Side-chain replacements in an antibody Fv directed at a Streptomyces HEAT repeat protein

A lone tryptophan stands out in an otherwise largely acidic, helical site on the target, a HEAT repeat domain-containing protein from Streptomyces, possibly represented here by just one domain. The binder is an antibody Fv. All structures and binding effects described here are computed, and none has been checked by experiment.

Target sequence: MQVRKDSDGPLYALCVKAIQSLGEIGTPEANRFLKGIATSEPSVWPAPLRWHAAEELGIEDELGFDEDEMLGGL

Starting Fv: VH: EVQLVESGGGLVQPGGSLRLSCAASGYTFTSHNIHWVRQAPGKGLEWVARVRIRRLITSYNQKFKGRFTLSVDNSKNTAYLQMNSLRAEDTAVYYCARDIRQWWGQGTLVTVSS VL: DIQMTQSPSSLSASVGDRVTITCRSSQSISDPFILYLLHWYQQKPGKAPKLLIYTVYNLASGVPSRFSGSGSGTDFTLTISSLQPEDFATYFCSQIHDGRSTFGQGTKVEIK

Modelled complex:
């Protein structure tokens, strides 16, 4: 997936806003969806979006992200 | 390199107060979370509290019943653990840890004794 | 809060032995995505803990492949496939739930 290389693009920003909105909703269903993003294979969701999902859940520090991975593998 | 350094431990009488410091360096302080974990002599690890610094959200082990308060000073890259109404059973080495995964300080000893 | 109970409390083993340590949580973490935030730590005397395994299965950076994790539901296991002299230590599990963490009471591994 090329989402990391397009991190400044409209698609990435839209995905981040959607993830943040799910965090604000905070229902069990929304949290389950966020958990699916946070723990997905890298080929499905790129690290920056997985990190954002984990951060909305408050578990970003429990999933083994590092700063290079969080910044999109630069 | 990432470093966490605890300070502020020492001898204190029961009922007293003490503030521990966790000075962080080598990374962006506001992008990571800080935990306090303690270990009484000869005993296991006991989680005390976490601050999510980006969100300024704290979580506490209920065992301490509001006696301990975790705070941060972003200008000093430092987290604090304020401990009040100390008891003998609070005697322990207190560690701070980033992300509770990989980075731990060396610990600071708190002794609560008459 | 979830309580974590480790067994055994201590063990003695020889170099080359397979060692198994278990950690049992007081409540099942039922989740359609089956995400268990269960970690294993090693601690040597006088030192801070060191992360070995995070999220049940994943080796931390620099940890030898002789360490492995498994489990689900309430039962989780740390295995050392061939015990080495440097593996003398106390081992802890931990789990986070609802923003709060708990540790098991520890398992001391002594080398004969």
């Amino acid at each position: 997936m090329q989402v990391r290389k397009d991190s400044d693009g409209p698609l990435y920003a839209l995905c981040v806003k959607a993830i943040q909105s799910l965090g604000e909703i905070g229902t069990p269903e929304a949290n389950r969806f966020l958990k699916g993003i946070a723990t997905s294979e890298p080929s499905v969701w790129p690290a920056p979006l997985r990190w954002h999902a984990a951060e909305e859940l408050g578990i970003e520090d429990e999933l083994g992200f590092d700063e290079d991975e969080m910044l999109g593998g630069l | 390199e990432v470093q966490l350094v605890e300070s502020g431990g020492g001898l204190v009488q029961p009922g007293g107060s003490l503030r521990l410091s966790c000075a962080a360096s080598g990374y962006t302080f506001t992008s990571h979370n800080i935990h306090w974990v303690r270990q009484a002599p000869g005993k296991g690890l006991e989680w005390v509290a976490r601050v999510r610094i980006r969100r300024l959200i704290t979580s506490y082990n209920q065992k301490f019943k509001g006696r301990f308060t975790l705070s941060v000073d972003n200008s000093k890259n430092t987290a604090y653990l304020q401990m009040n109404s100390l008891r003998a059973e609070d005697t322990a080495v207190y560690y701070c840890a980033r992300d509770i995964r990989q980075w731990w300080g060396q610990g600071t000893l708190v002794t609560v004794s008459s | 809060d979830i309580q974590m109970t480790q067994s055994p409390s201590s063990l003695s083993a020889s170099v080359g032995d397979r060692v198994t340590i278990t950690c049992r949580s007081s409540q099942s973490i039922s989740d359609p995505f089956i995400l268990y935030l269960l970690h294993w730590y090693q601690q040597k005397p006088g030192k801070a803990p060191k992360l070995l395994i995070y999220t049940v299965y994943n080796l931390a950076s620099g940890v030898p492949s002789r360490f492995s994790g498994s489990g689900s539901g309430t039962d989780f296991t740390l295995t050392i496939s061939s015990l080495q002299p440097e593996d003398f230590a106390t081992y802890f599990c931990s789990q986070i739930h609802d923003g709060r963490s708990t540790f098991g009471q520890g398992t001391k591994v002594e080398i004969k």

Numbering is sequential along each chain. Binder residues are marked VH or VL, and unmarked residues belong to the target.

In the starting model, VH faces the acidic stretch. VH Arg50, Arg52 and Arg55 form salt bridges with Asp61, Glu55 and Glu56, while VH Arg54 rests against Trp51. VL covers Ile59, Glu62 and Leu63, and its first loop reaches Arg32, Lys35 and Thr39. Each variant is built on the running best and compared with it.

VH Ile100→Lys, in CDR-H3, gives a lower predicted affinity. The isoleucine only grazes Glu62, and a lysine might be expected to pair with that carboxylate. The variant cannot be placed reliably on the target, however, so the cause is unclear. Nearby acid is evidently no guarantee that added positive charge will help.

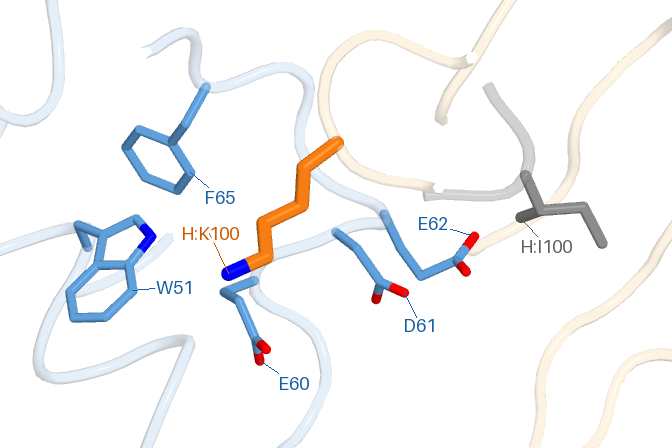
VH Ile100→Lys overlaid on the earlier pose near Asp61, Glu62 and Phe65, with the old side chain gray, the new one orange and target residues blue. Each close-up shows one of several predicted models, with close polar atoms joined by dashes; some don't hold up in repeat predictions, and the text doesn't count them.

With VH Asn33→Lys, in CDR-H1, predicted affinity is much lower. The asparagine sits against Asp61 and hydrogen bonds to it and to Glu60. Lysine offers a complementary charge but yields no dependable pose, which suggests that a short amide fits here better than a long, flexible chain.

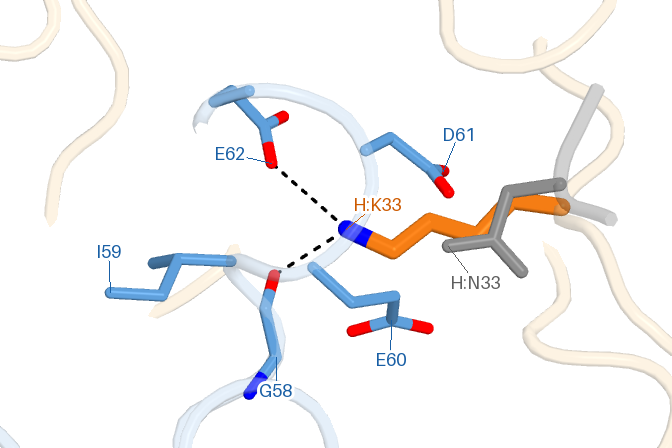
VH Asn33→Lys near Glu60, Asp61 and Glu62.

VH His32→Lys + VH Asn33→Lys + VL Phe33→Trp also has a much lower predicted affinity. These replacements remove a histidine that hydrogen bonds to Glu67, the amide beside Glu60 and Asp61, and a CDR-L1 phenyl ring lying against Arg32. The binding geometry is unresolved. VH Lys33 is damaging alone and could account for the loss, leaving the other two unjudged.

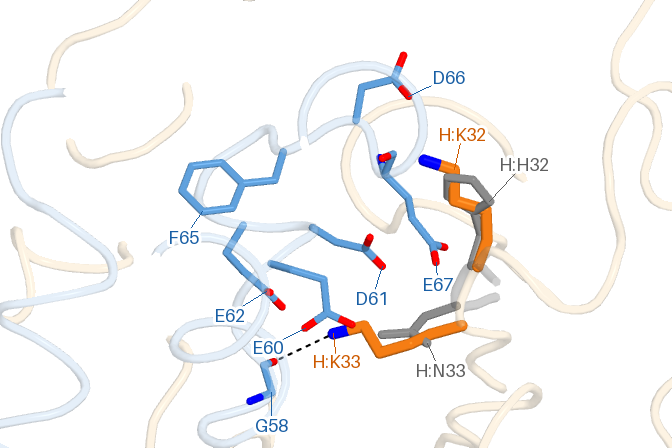
VH His32→Lys and VH Asn33→Lys near Glu60, Asp61 and Glu67.

Predicted affinity is lower for VH Asp99→Asn + VL Pro32→Trp + VL Thr55→Leu. VH Asp99, in CDR-H3, lies against the like-charged Asp61, so an amide should ease repulsion. The other replacements add bulk where the proline meets Arg32 and the CDR-L2 threonine brushes Glu62 and Leu63. With no reliable pose, the three effects cannot be separated.

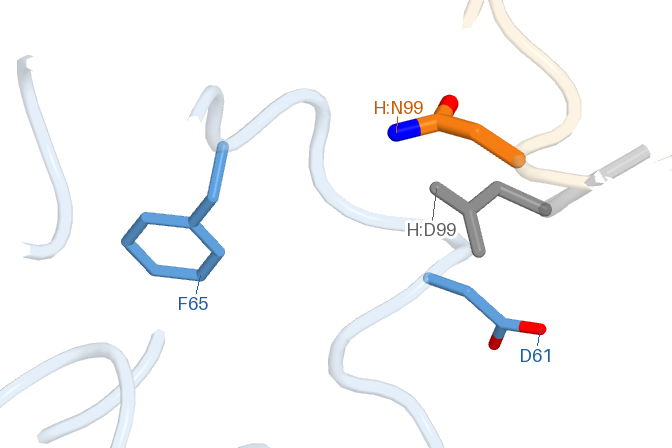
VH Asp99→Asn overlaid on the earlier pose near Asp61 and Phe65.

VL Leu35→Val, in CDR-L1, gives a higher predicted affinity. Leucine lies against Lys35 and Thr39, whereas the shorter valine makes no consistent target contact, and VL Phe33 also loses its contact with Arg32. These losses do not explain the gain, although a smaller, β-branched residue may let the loop settle more comfortably. This variant becomes the running best.

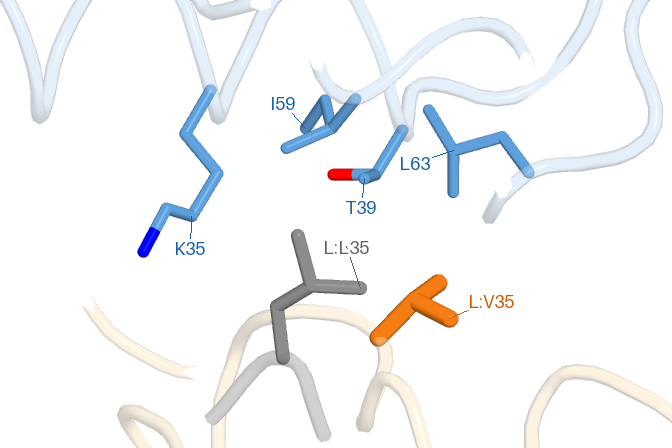
VL Leu35→Val near Lys35, Thr39, Ile59 and Leu63.

For VH Asn33→Tyr + VH Ile100→Lys + VL Pro32→Asp, predicted affinity is much lower. In the running best, the asparagine hydrogen bonds to Asp61, the isoleucine is at the edge of Glu62, and the proline has no stable partner. The variant has no trustworthy pose. It includes the already unfavorable VH Lys100, but the loss cannot be apportioned.

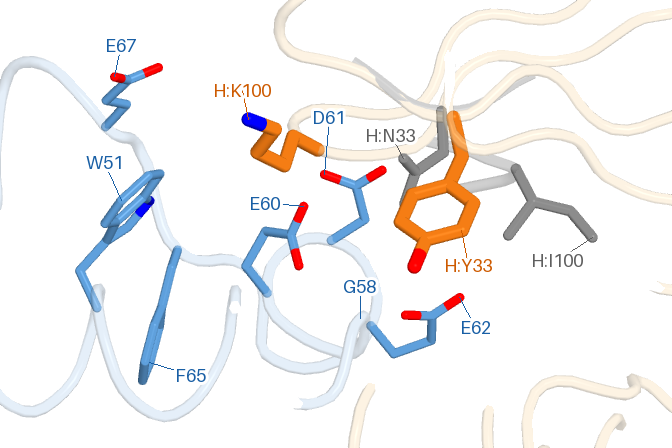
VH Asn33→Tyr and VH Ile100→Lys overlaid on the earlier pose near Glu60, Asp61 and Glu62.

VH Asn33→Tyr alone leaves predicted affinity much lower, again without a well-defined complex. Tyrosine can donate a hydrogen bond, but its hydroxyl lies at the far end of a rigid ring, probably beyond the spot from which asparagine engages Asp61. As with lysine, excess size is a plausible cause.

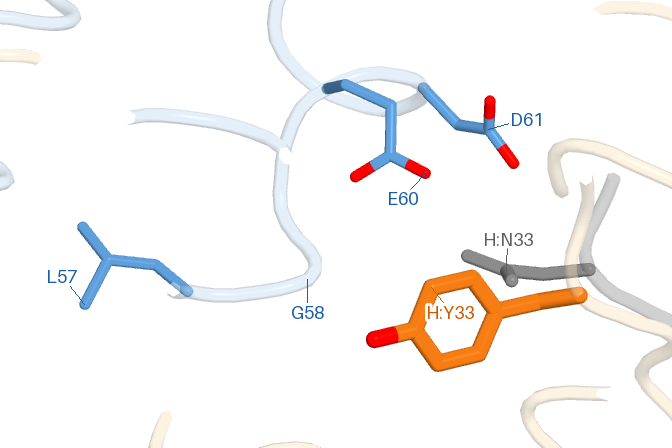
VH Asn33→Tyr overlaid on the earlier pose near Gly58, Glu60 and Asp61.

A much lower predicted affinity follows VH Ser31→Thr + VH Arg52→Asn + VL Ile34→Leu. The serine and isoleucine replacements are conservative and affect only glancing contacts with Glu67 and Lys35. VH Arg52, in CDR-H2, forms a salt bridge with Glu55, hydrogen bonds to its backbone and lies across Gly58. Losing its charge and reach is the likeliest cause, though the change is not isolated and the pose is uncertain.

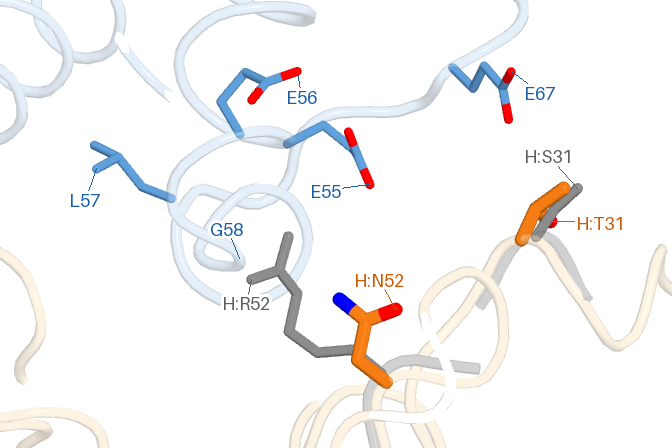
VH Arg52→Asn and VH Ser31→Thr overlaid on the earlier pose near Glu55, Gly58 and Glu67.

With VL Ile96→Phe, in CDR-L3, predicted affinity is higher. Isoleucine contacts Glu62, and phenylalanine keeps that contact while extending to Ile59. The broader ring probably buries more of this nonpolar patch, enough to offset the lost contact between VH Arg101 and Glu62. The running best now carries VL Val35 and VL Phe96.

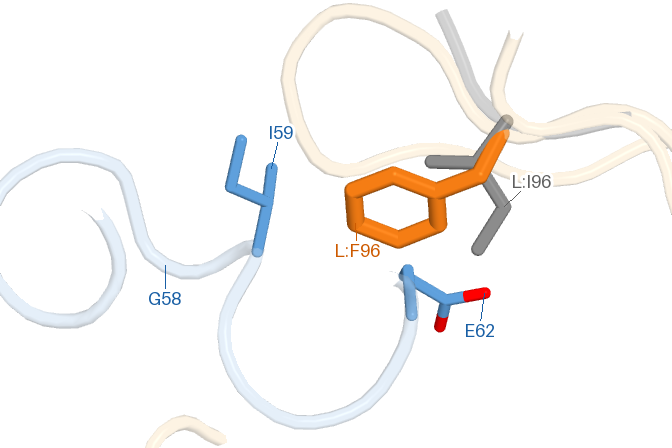
VL Ile96→Phe near Gly58, Ile59 and Glu62.

VH Ser31→Asp + VH Arg52→Asn + VH Arg101→Met has a much lower predicted affinity. The serine, which now hydrogen bonds to Glu67, becomes a like charge, and neutral residues replace the arginines at Glu55 and Gly64. Every change makes VH more negative against an acidic surface. That may explain why no convincing pose emerges, but it singles out no one replacement.

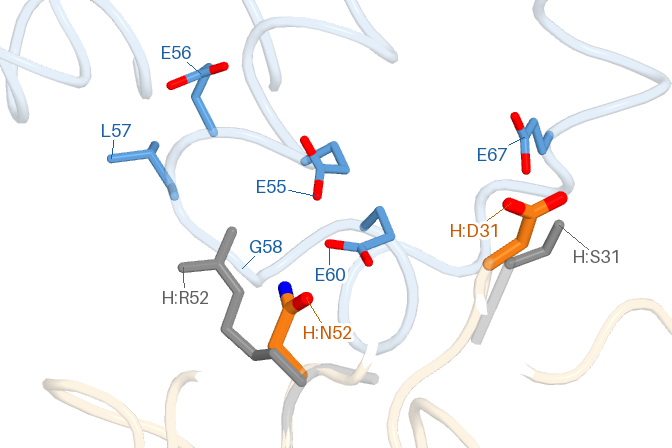
VH Arg52→Asn and VH Ser31→Asp overlaid on the earlier pose near Glu55, Gly58 and Glu67.

Predicted affinity is much lower after VL Asp31→Gln, in CDR-L1. In the running best, the aspartate forms a salt bridge with Arg32, at the basic edge of the site. Glutamine is longer and uncharged, and the variant cannot be positioned with confidence. Negative charge appears useful on this side of the interface.

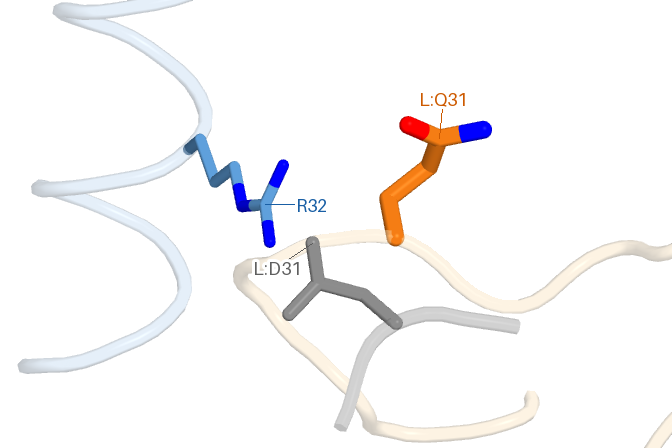
VL Asp31→Gln overlaid on the earlier pose near Arg32.

VH Arg52→Ser results in a much lower predicted affinity. The interactions with Glu55 and Gly58 disappear, and the Fv adopts a different pose in which the serine merely skims Asp66. This single replacement suggests that the arginine helps fix the orientation of the whole binder.

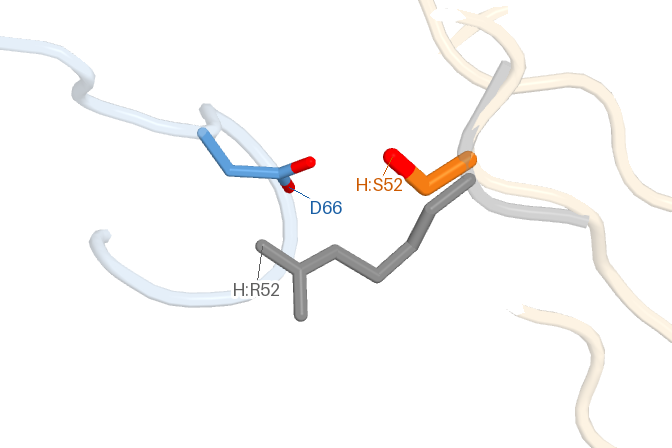
VH Arg52→Ser near Asp66, with the earlier binder overlaid on the new pose.

With VL Tyr54→Phe, a framework replacement, predicted affinity is essentially unchanged. The ring still meets Leu63 but no longer reaches Gly64, so the hydroxyl seems dispensable. Elsewhere, VH Arg101 regains contact with Glu62, and VL Asp31 loses its salt bridge to Arg32. The running best keeps the tyrosine.

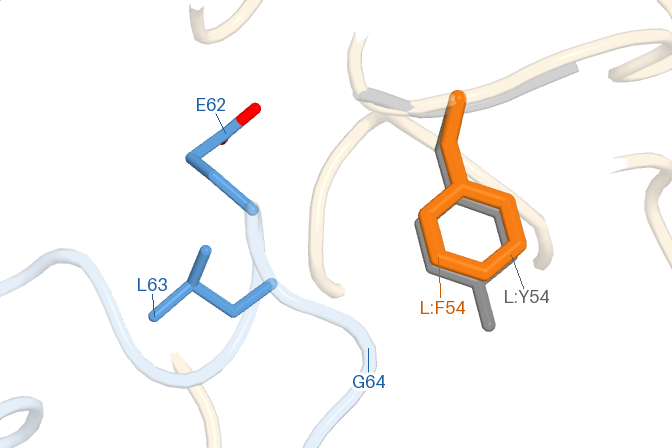
VL Tyr54→Phe near Glu62, Leu63 and Gly64.

For VL Asp31→Ser, predicted affinity is much lower. Serine cannot replace the salt bridge to Arg32, and no reliable pose is found. Both a longer and a smaller neutral residue thus fare poorly, pointing to charge. Since the preceding variant loses this bridge at no apparent cost, the aspartate may matter through broader attraction to the basic edge or through loop shape.

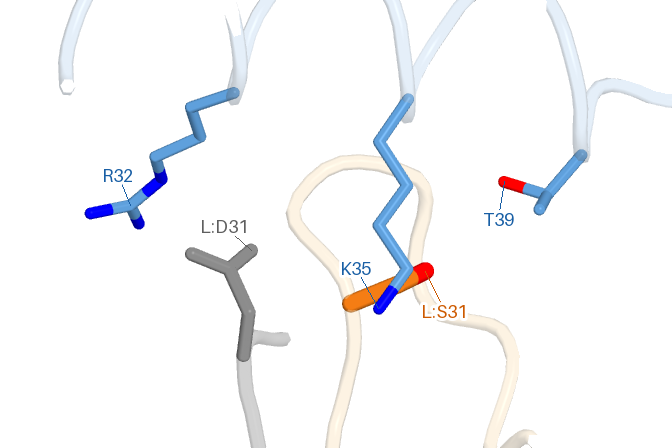
VL Asp31→Ser overlaid on the earlier pose near Arg32, Lys35 and Thr39.

VL Ile34→Tyr, in CDR-L1, gives a lower predicted affinity. Isoleucine rests against Lys35, but tyrosine finds no lasting partner. VL Asp31 switches its salt bridge from Arg32 to Lys35, and VL Phe33 gains contact with Gly36. The larger ring seems to rearrange the loop's contacts without contributing any of its own.

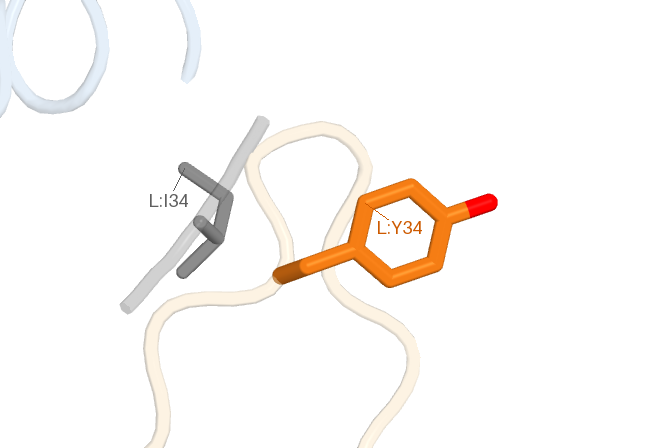
VL Ile34→Tyr with the earlier binder overlaid on the new pose, and no target residue close enough to be drawn.

Predicted affinity is much lower for VH Asn33→His + VH Arg52→Asn + VL Phe96→Leu. The variant alters the asparagine that hydrogen bonds to Glu60 and Asp61, the arginine paired with Glu55, and the ring covering Ile59 and Glu62. Its placement is uncertain. All three positions are sensitive to single replacements, so any could contribute.

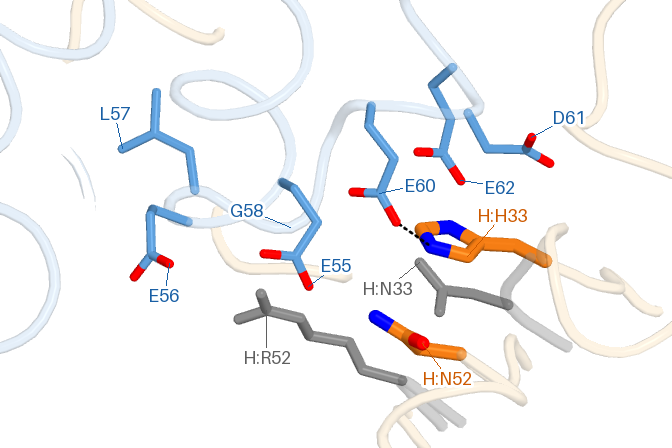
VH Asn33→His and VH Arg52→Asn near Glu55, Gly58, Glu60 and Asp61.

VH Arg52→Thr has a much lower predicted affinity. As with serine, the pose changes, and the threonine holds no persistent target contact. A short, neutral side chain apparently cannot substitute for one that spans Gly58 and engages both the carboxylate and the backbone of Glu55.

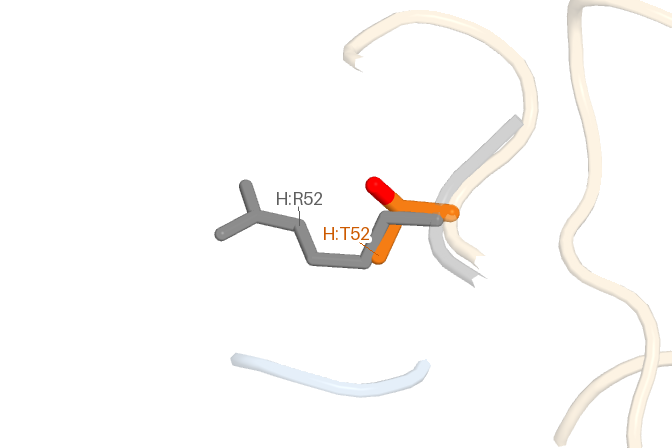
VH Arg52→Thr with the earlier binder overlaid on the new pose, and no target residue close enough to be drawn.

With VH Ser31→Lys + VH His32→Ala + VH Asp99→Gly, predicted affinity is higher. Where serine hydrogen bonded to Glu67, lysine lies along that residue and forms a salt bridge with Asp68. Alanine gives up the histidine's hydrogen bond to Asp61, and glycine removes the carboxylate crowding it. Both small residues touch Asp61 only lightly, while VH Asn33 gains a hydrogen bond to it. Better charge matching and more room are plausible reasons, but no replacement can be credited alone. All three are carried forward.

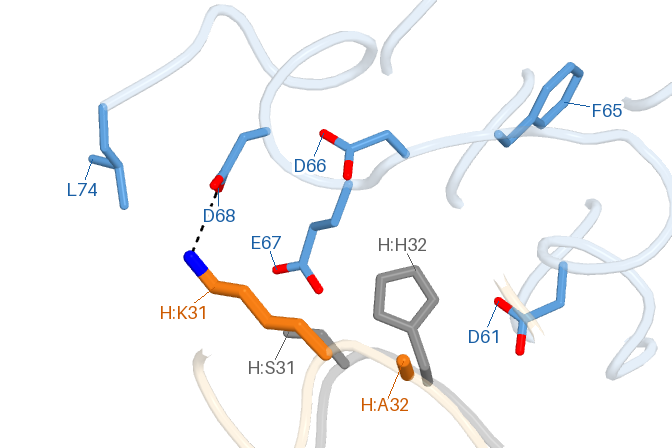
VH Ser31→Lys and VH His32→Ala near Asp61, Glu67 and Asp68.

The best design overall combines VH Ser31→Lys + VH His32→Ala + VH Asp99→Gly + VL Leu35→Val + VL Ile96→Phe. Its predicted affinity is much higher than that of the starting Fv, and its interface is modeled with moderate confidence.

Final Fv: VH: EVQLVESGGGLVQPGGSLRLSCAASGYTFTKANIHWVRQAPGKGLEWVARVRIRRLITSYNQKFKGRFTLSVDNSKNTAYLQMNSLRAEDTAVYYCARGIRQWWGQGTLVTVSS VL: DIQMTQSPSSLSASVGDRVTITCRSSQSISDPFIVYLLHWYQQKPGKAPKLLIYTVYNLASGVPSRFSGSGSGTDFTLTISSLQPEDFATYFCSQFHDGRSTFGQGTKVEIK

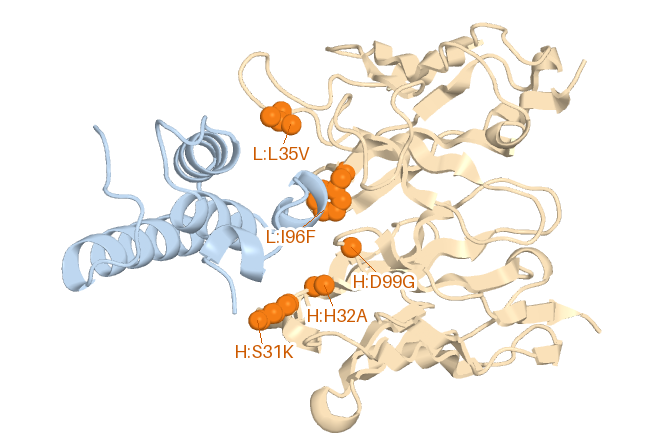
The final complex, with the target pale blue, the binder pale orange and the side chains that differ from the start shown as orange spheres.

Along the acidic stretch, the predictions favor long, basic side chains at particular positions. VH Arg52 at Glu55 has the clearest support. In the final model, VH Arg55 also pairs with Glu55 and Glu56, VH Lys31 with Asp68, and VH Arg101 with Glu69. VH Arg54 pairs with Glu67 while resting on Trp51, and VH Arg50 hydrogen bonds to the Gly58 backbone. Beside Glu60 and Asp61, the preference is for the compact amide of VH Asn33, with small residues at VH 32 and 99 supported only as part of a combination.

Around Ile59, Glu62 and Leu63, the predictions favor nonpolar coverage from VL Phe96, VL Leu37 and an aromatic ring at VL 54. Toward Lys35 and Thr39, they favor the modest aliphatic side chains of VL Ile34 and VL Val35. VL 31 is best kept as aspartate, even though its salt bridge is absent from the final model. The changes to avoid are short, neutral residues at VH 52, larger residues at VH 33, neutral ones at VL 31, tyrosine at VL 34 and lysine at VH 100.